Designing a minibinder against MraZ

How does a small protein hold a surface that is mostly polar? Our site on the bacterial transcriptional regulator MraZ spans strands, loops and a helix, with acidic and basic side chains interspersed among a few nonpolar ones. Any polar group that a binder covers gives up water and needs something in return.

The target sequence is: MPDKDAIFGGEHPSTIDSKGRTCIPARFREALVQAFADERFVMTKARPISLGGERYARGLSVYPLSAWNDIKRRALANEGGYTSTQLDSIKRQFLNPAVECLADKLGRVLIPPSLRSHAGLERELWFVGMDGRFDIWSRDTYDRVNDQDEQNLPADLTAIGF

We start from this 85-residue binder: MKVKAKYYEDYGAYELEVVDDDGTVYTLAVFRDDEENVIHVYVDSLETGYEKFFHLDAEEFEGAETPEEALEIVVERAAELFENQ

Predicted starting complex, target first:
């Protein structure tokens, strides 16, 4: 039985080799089996995070296959009520680049060159749990995202116990 | 410390099970990057939540004449990381 609050959690350092292979965290691979009964997942571009001006932090997002199929179904049905221009952008940014993946027996996946280049992935990576998905960031990009999040925190966090 | 090794020919890589003196089981996935002449190692223990990675540059394993000798170097380096957790 999956733990809803901890499906994909935590920050997990990893590395990527010159061919684009990286190890999916063992904890995340375990969650795919236990919570979704399917080790297949989909990798695509993460939603870009504005860093101010025209600069963006770019990374990857990874969804269990069933979660991705739900996202795709909702997008194609236009459940968000988007304009046709917005839907085309969603298709080009997120649906068309999506790649179905399966890690090998040792937990490695190949990140395709186009996605690797998009996210600037070299050597050191962070795998970051986001409950129902996980994201992949280069170390440098994740540092910038964290710096910005520090500045964007609400002034009052006591409602959640900080 | 006990070590078991399994080679996966399809992936050109080893999986090691390392059991430390306290009985904690670690899994090591060991991959060679021939283009950069580097050995990448990912270490995890699901029971404890331990996760680390490291690599060996060419000079760190150039004295290894067999895969077994290279794996011994990998295990020694991993043991140093276990001591720092």
């Amino acid at each position: 039985m999956p733990d809803k609050d901890a499906i994909f959690g935590g920050e997990h350092p990893s590395t990527i080799d010159s061919k684009g292979r990286t190890c999916i965290p063992a904890r995340f691979r375990e969650a795919l089996v236990q919570a979704f009964a399917d080790e297949r997942f989909v990798m695509t571009k993460a939603r870009p995070i504005s860093l101010g001006g025209e600069r963006y932090a770019r990374g990857l997002s990874v969804y269990p296959l069933s979660a991705w199929n739900d996202i795709k179904r909702r997008a194609l049905a236009n459940e968000g009520g988007y304009t046709s221009t917005q839907l085309d952008s969603i298709k080009r940014q997120f649906l068309n680049p999506a790649v179905e993946c399966l890690a090998d027996k040792l937990g490695r996946v190949l990140i395709p060159p186009s996605l690797r280049s998009h996210a600037g992935l070299e050597r050191e990576l962070w795998f970051v749990g986001m409950d129902g998905r996980f994201d992949i960031w280069s170390r440098d990009t994740y540092d910038r995202v964290n710096d910005q999040d520090e500045q964007n925190l609400p002034a009052d966090l006591t409602a959640i116990g900080f | 410390m006990k070590v078991k090794a399994k080679y996966y020919e399809d992936y050109g890589a080893y999986e090691l099970e390392v059991v430390d003196d306290d009985g904690t089981v670690y899994t090591l996935a060991v991959f060679r990057d021939d283009e950069e002449n580097v050995i990448h190692v990912y270490v995890d223990s699901l029971e404890t939540g331990y996760e680390k990675f490291f690599h060996l540059d060419a000079e760190e394993f150039e004295g290894a004449e067999t895969p077994e000798e290279a794996l011994e170097i990998v295990v020694e380096r991993a043991a140093e990381l276990f001591e720092n957790q």

All the structures and effects here come from a prediction model, not from measurement, and real binding may differ.

The binder initially presents its strands and connecting loops to the target, reaching from MraZ's His12 and Ala26 across Cys23 to Ser18 and Leu106. Every edit is made in the binder, on the best design so far.

1. We begin with Ala13 to Leu, on the second strand, where alanine just grazes the target's Leu106. Relative to the starting design, this is predicted to weaken the association. The model cannot place the mutant reliably, perhaps because leucine needs more room than there is.

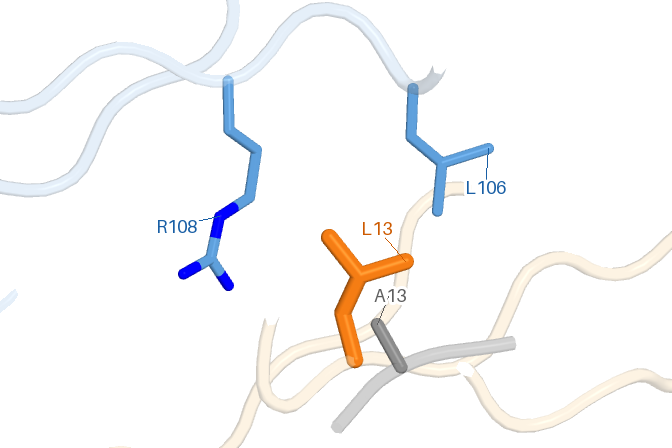
Ala13 to Leu near MraZ's Leu106 and Arg108, with the old side chain gray, the new one orange and target residues blue. The close-ups each come from a single predicted structure, whose polar contacts are dashed; the text follows the consensus of the predictions, so the two can differ.

2. Next come Tyr8 to Val and Glu51 to Leu. The first-strand tyrosine lies against the target's Lys105 and Leu106, while the fifth-strand glutamate hydrogen-bonds to its His12. This mutant is expected to associate far less readily, and no dependable complex emerges. Losing either the broad ring or the hydrogen-bonding group could be responsible.

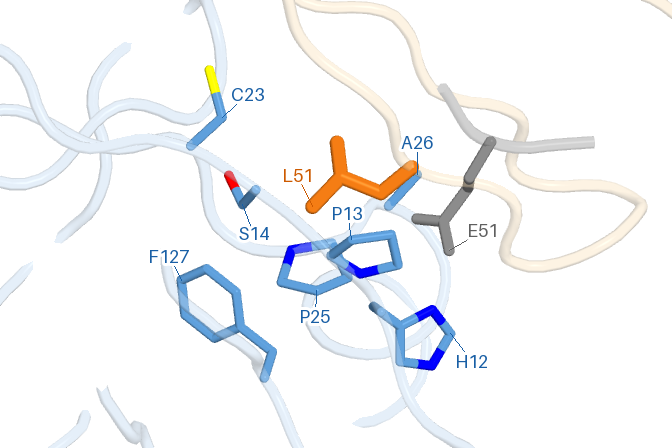
Glu51 to Leu, with target residues including His12, Pro13 and Ala26.

3. Ala13 to Tyr revisits that light touch on the target's Leu106. Predicted affinity falls, and the binder's placement is uncertain. With both leucine and tyrosine disfavored, this position probably needs to stay small.

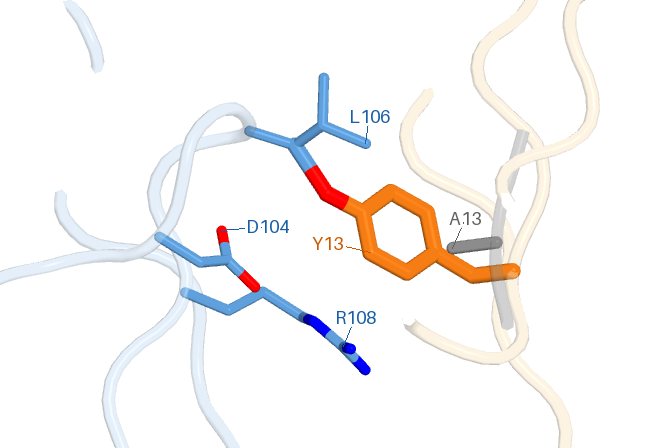
Ala13 to Tyr beside the target's Asp104, Leu106 and Arg108.

4. Phe53 to Lys replaces a fifth-strand ring that covers the target's Pro13, Ser14 and Thr15. Of the two designs, the starting one is the better predicted binder by far. The mutant finds no convincing position, plausibly because a flexible, charged chain is a poor substitute for a flat nonpolar face.

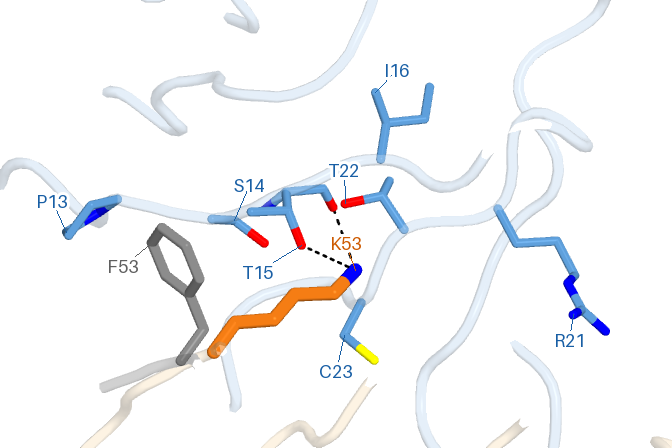
Phe53 to Lys, with target residues including Pro13, Ser14 and Thr15.

5. Now take Asp33 to Thr, on the third strand. The aspartate hydrogen-bonds to the target's Ser18, including its backbone, but sits close to the like-charged Asp17. The computed outcome is a loss, with no trustworthy arrangement of the complex. Those hydrogen bonds may be worth more than the repulsion costs.

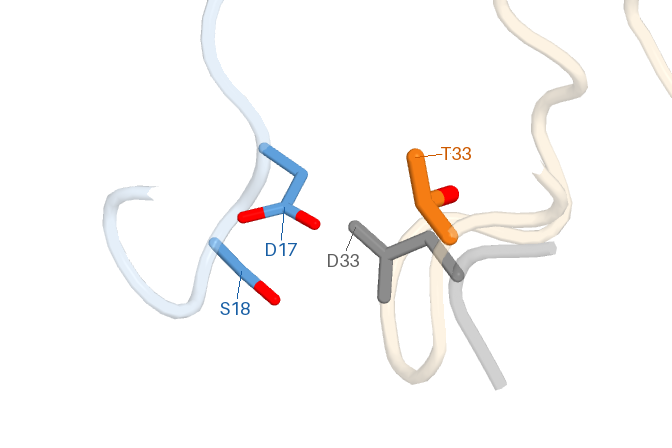
Asp33 to Thr next to the target's Asp17 and Ser18.

6. Lys52 to Asp reverses a charge on the fifth strand, at a residue with no lasting target contact. The edit strengthens the modelled association, and we carry it forward. Aspartate makes no steady contact either, and the binder's His40 loses touch with the target's Thr15, so the contacts do not explain the gain.

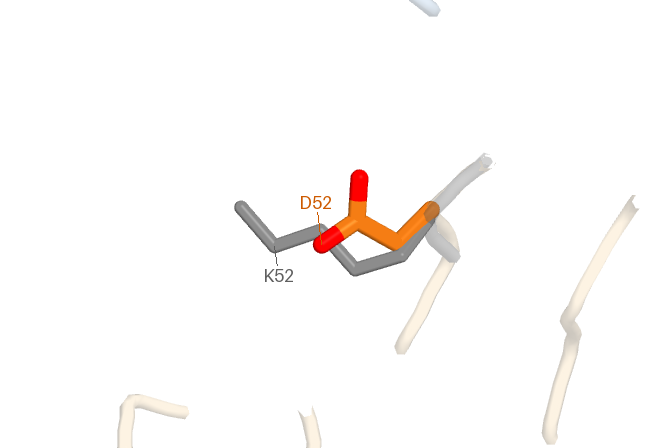
Lys52 to Asp, with no target residue near enough to be drawn.

7. Here Tyr11 to His accompanies Asp33 to Thr. The loop tyrosine rests on the target's Asp104, Lys105 and Leu106 and hydrogen-bonds to the Lys105 backbone; the aspartate holds the target's Ser18. We expect this mutant to associate far less readily than the best design so far, and it has no reliable placement. Threonine was already unfavorable alone, so histidine's share is unclear.

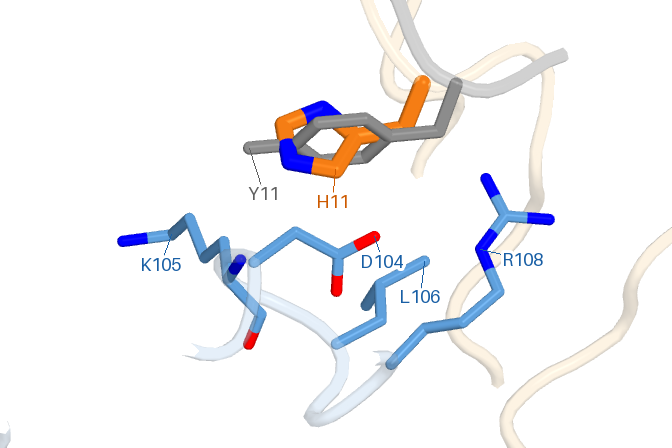
Tyr11 to His among the target's Asp104, Lys105, Leu106 and Arg108.

8. Glu35 to Tyr alters a loop residue that hydrogen-bonds to the target's Ser18 and touches its Lys19. This leaves predicted affinity about where it was, and we keep glutamate. The ring leans on Ser18 without the hydrogen bond, while the binder's His55 gains one to the target's Thr15. These changes may roughly cancel.

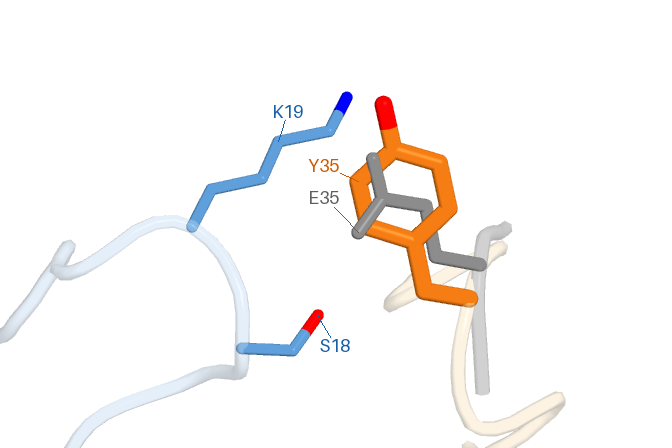
Glu35 to Tyr beside the target's Ser18 and Lys19.

9. Phe53 to His puts a different ring over the target's Pro13, Ser14 and Thr15. Of the two, the phenylalanine design is predicted to bind better. Histidine retains those contacts and even adds a hydrogen bond to the Pro13 backbone. That bond apparently does not repay the move to a smaller, more polar ring.

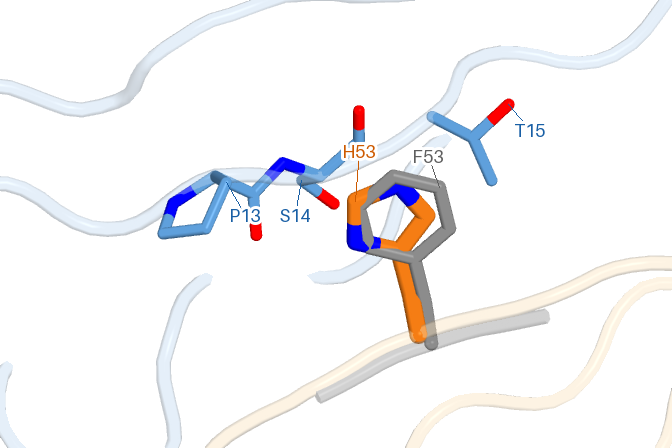
Phe53 to His against the target's Pro13, Ser14 and Thr15.

10. Glu51 to Thr shortens the side chain that touches and hydrogen-bonds to the target's His12. The predicted outcome is a large gain, and this becomes the best design so far. Threonine preserves both interactions, and new ones appear at the target's helix: the binder's Asp44 bonds to the Ala26 backbone, its Leu46 meets Glu30, and its Glu47 backbone bonds to Arg27. A short, strand-favoring residue may let this edge settle closer while still satisfying His12.

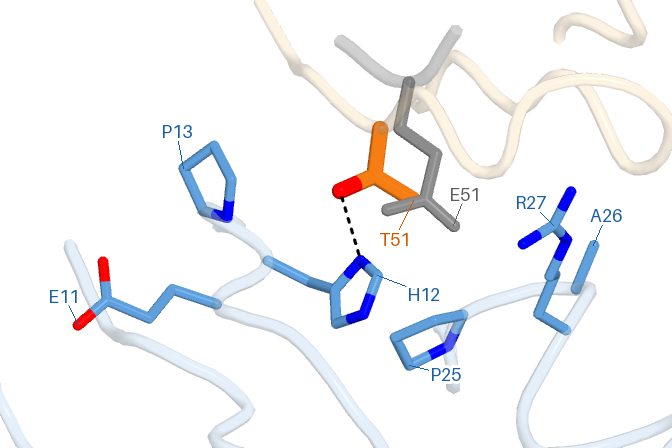
Glu51 to Thr, with target residues including His12, Ala26 and Arg27.

11. We pair two loop edits, Tyr11 to Asn and Glu47 to Gln. The tyrosine covers the target's Asp104, Lys105 and Leu106, and the glutamate's backbone bonds to its Arg27. Together they greatly weaken the predicted association, leaving the complex poorly defined. Lost ring surface or lost charge near the arginine could matter; we cannot separate them.

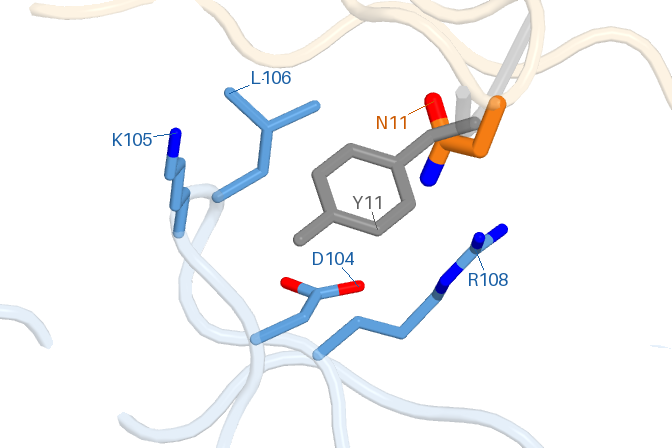
Tyr11 to Asn, laid onto the earlier design's pose, by the target's Asp104, Lys105, Leu106 and Arg108.

12. Glu15 to Gln removes a charge from a second-strand residue lying against the target's Leu106. The mutant is expected to associate about as readily as the best design so far, and is not kept. Glutamine makes the same contact, suggesting that shape matters more than charge here.

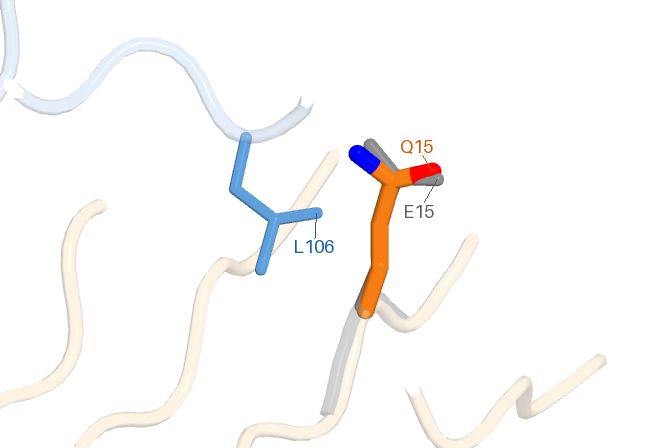
Glu15 to Gln beside the target's Leu106.

13. Consider Thr48 to Asp with Phe53 to Asn. The loop threonine only brushes the target's Arg27, while the phenylalanine spans its Pro13, Ser14, Thr15 and now Glu124. Modelled affinity drops. Aspartate still only brushes Arg27, and the binder's Glu47 loses its backbone bond there. Asparagine bonds to the Pro13 backbone but covers less of the target. This echoes the histidine result, although either edit could contribute.

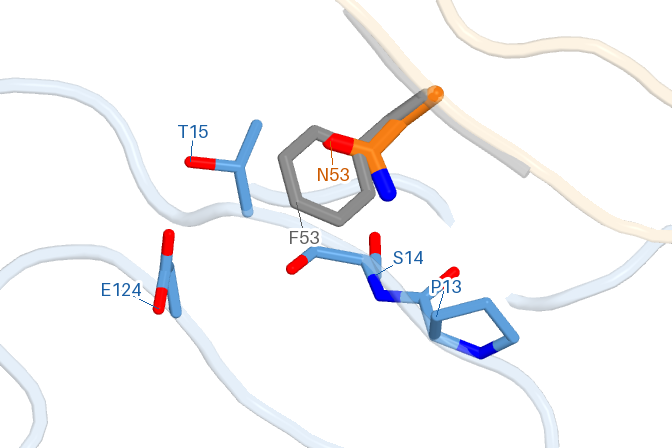
Phe53 to Asn near the target's Pro13, Ser14, Thr15 and Glu124.

14. Now we combine Phe31 to Trp with Phe53 to Lys. The third-strand Phe31 sits against the target's Cys23, Leu106 and Arg108, and Phe53 spans its Pro13 to Thr15 and Glu124. The better predicted binder is the design with both phenylalanines. Tryptophan bonds to the target's Asp17 but leaves Leu106, and lysine forms a salt bridge with Glu124. Meanwhile, the binder's Tyr42 loses its hold on the target's Thr15. The new polar contacts seem not to compensate, though the blame cannot be divided.

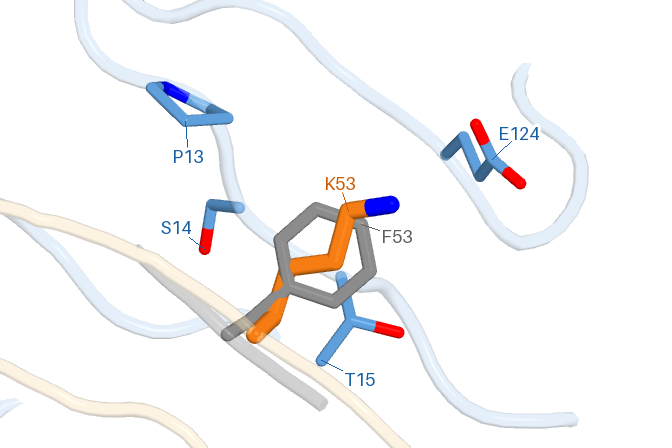
Phe53 to Lys with the target's Pro13, Ser14, Thr15 and Glu124.

15. Glu47 to Gly strips the side chain from the loop residue whose backbone bonds to the target's Arg27. The computed result is a large loss, with no credible placement. Glycine could still make that bond, so the cause may be a floppier loop or the missing negative charge near the arginine.

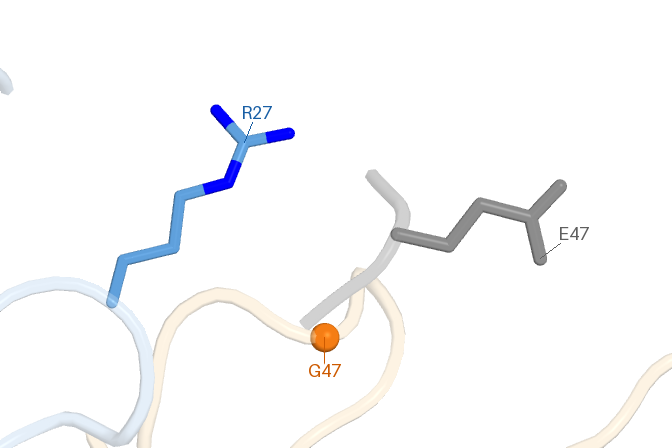
Glu47 to Gly, laid onto the earlier design's pose, near the target's Arg27.

16. Glu36 to Asp shortens a loop residue that touches the target's Ser18 and forms a salt bridge with its Arg123. The predicted association is essentially unaltered, and glutamate stays. Aspartate loses the bridge and only skims Ser18, so that ion pair seems to contribute little.

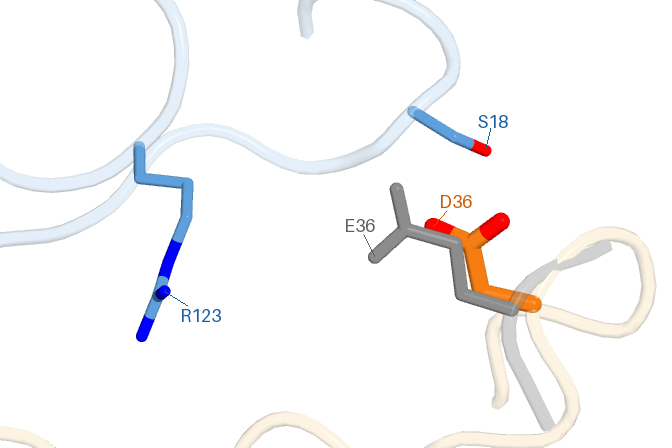
Glu36 to Asp near the target's Ser18 and Arg123.

17. We turn to Tyr11 to Leu with Val38 to Glu. The tyrosine lies over the target's Asp104, Lys105 and Leu106; the fourth-strand valine has no steady target contact. This mutant is expected to associate more readily, and both edits are kept. Leucine retains Asp104 and Leu106, while the binder's Asp10 now forms a salt bridge with Lys105. Glu38 takes over the target's Arg123 from the binder's Glu36. Nonpolar fit and rearranged charge pairs may both help, but neither edit is tested alone.

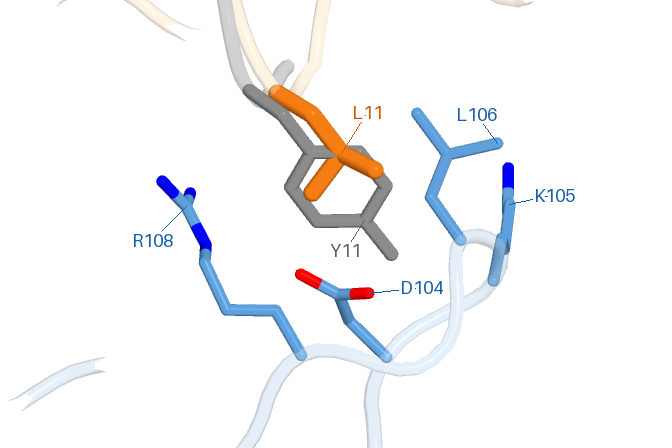
Tyr11 to Leu among the target's Asp104, Lys105, Leu106 and Arg108.

That last mutant is our best overall, carrying Tyr11 to Leu, Val38 to Glu, Glu51 to Thr and Lys52 to Asp. It is predicted to bind far better than the starting design, with a confidently modelled interface.

Its sequence is: MKVKAKYYEDLGAYELEVVDDDGTVYTLAVFRDDEENEIHVYVDSLETGYTDFFHLDAEEFEGAETPEEALEIVVERAAELFENQ

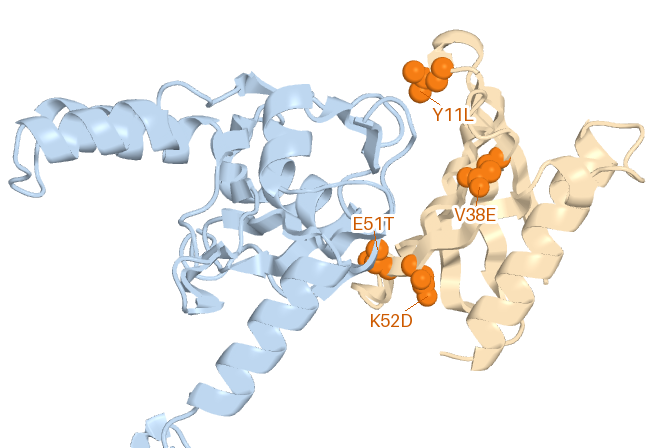
The final complex, with the target pale blue, the binder pale orange and side chains that differ from the start as orange spheres.

So what does MraZ want? The predictions favor nonpolar cover, with polar partners around it. Phenylalanine at binder position 53, over the target's Pro13 to Thr15, fares better than histidine or lysine. Around the target's Cys23 and Leu106, the favored design retains Tyr8, Phe31 and Tyr42 and adopts Leu11, though their individual contributions are untested.

Among polar contacts, the predictions favor a short hydrogen-bonding threonine at binder position 51 for the target's His12, aspartate at 33 for its Ser18, and glutamate at 47 by its Arg27. The binder's Asp10 and Glu38 pair with the target's Lys105 and Arg123, and Asp52 helps for reasons we cannot see. Binder positions 15, 35 and 36 tolerate the changes tried.

The predictions argue against bulk at binder position 13, glycine at 47, and trading the nonpolar ring at 53 for a polar side chain, even one that adds a hydrogen bond.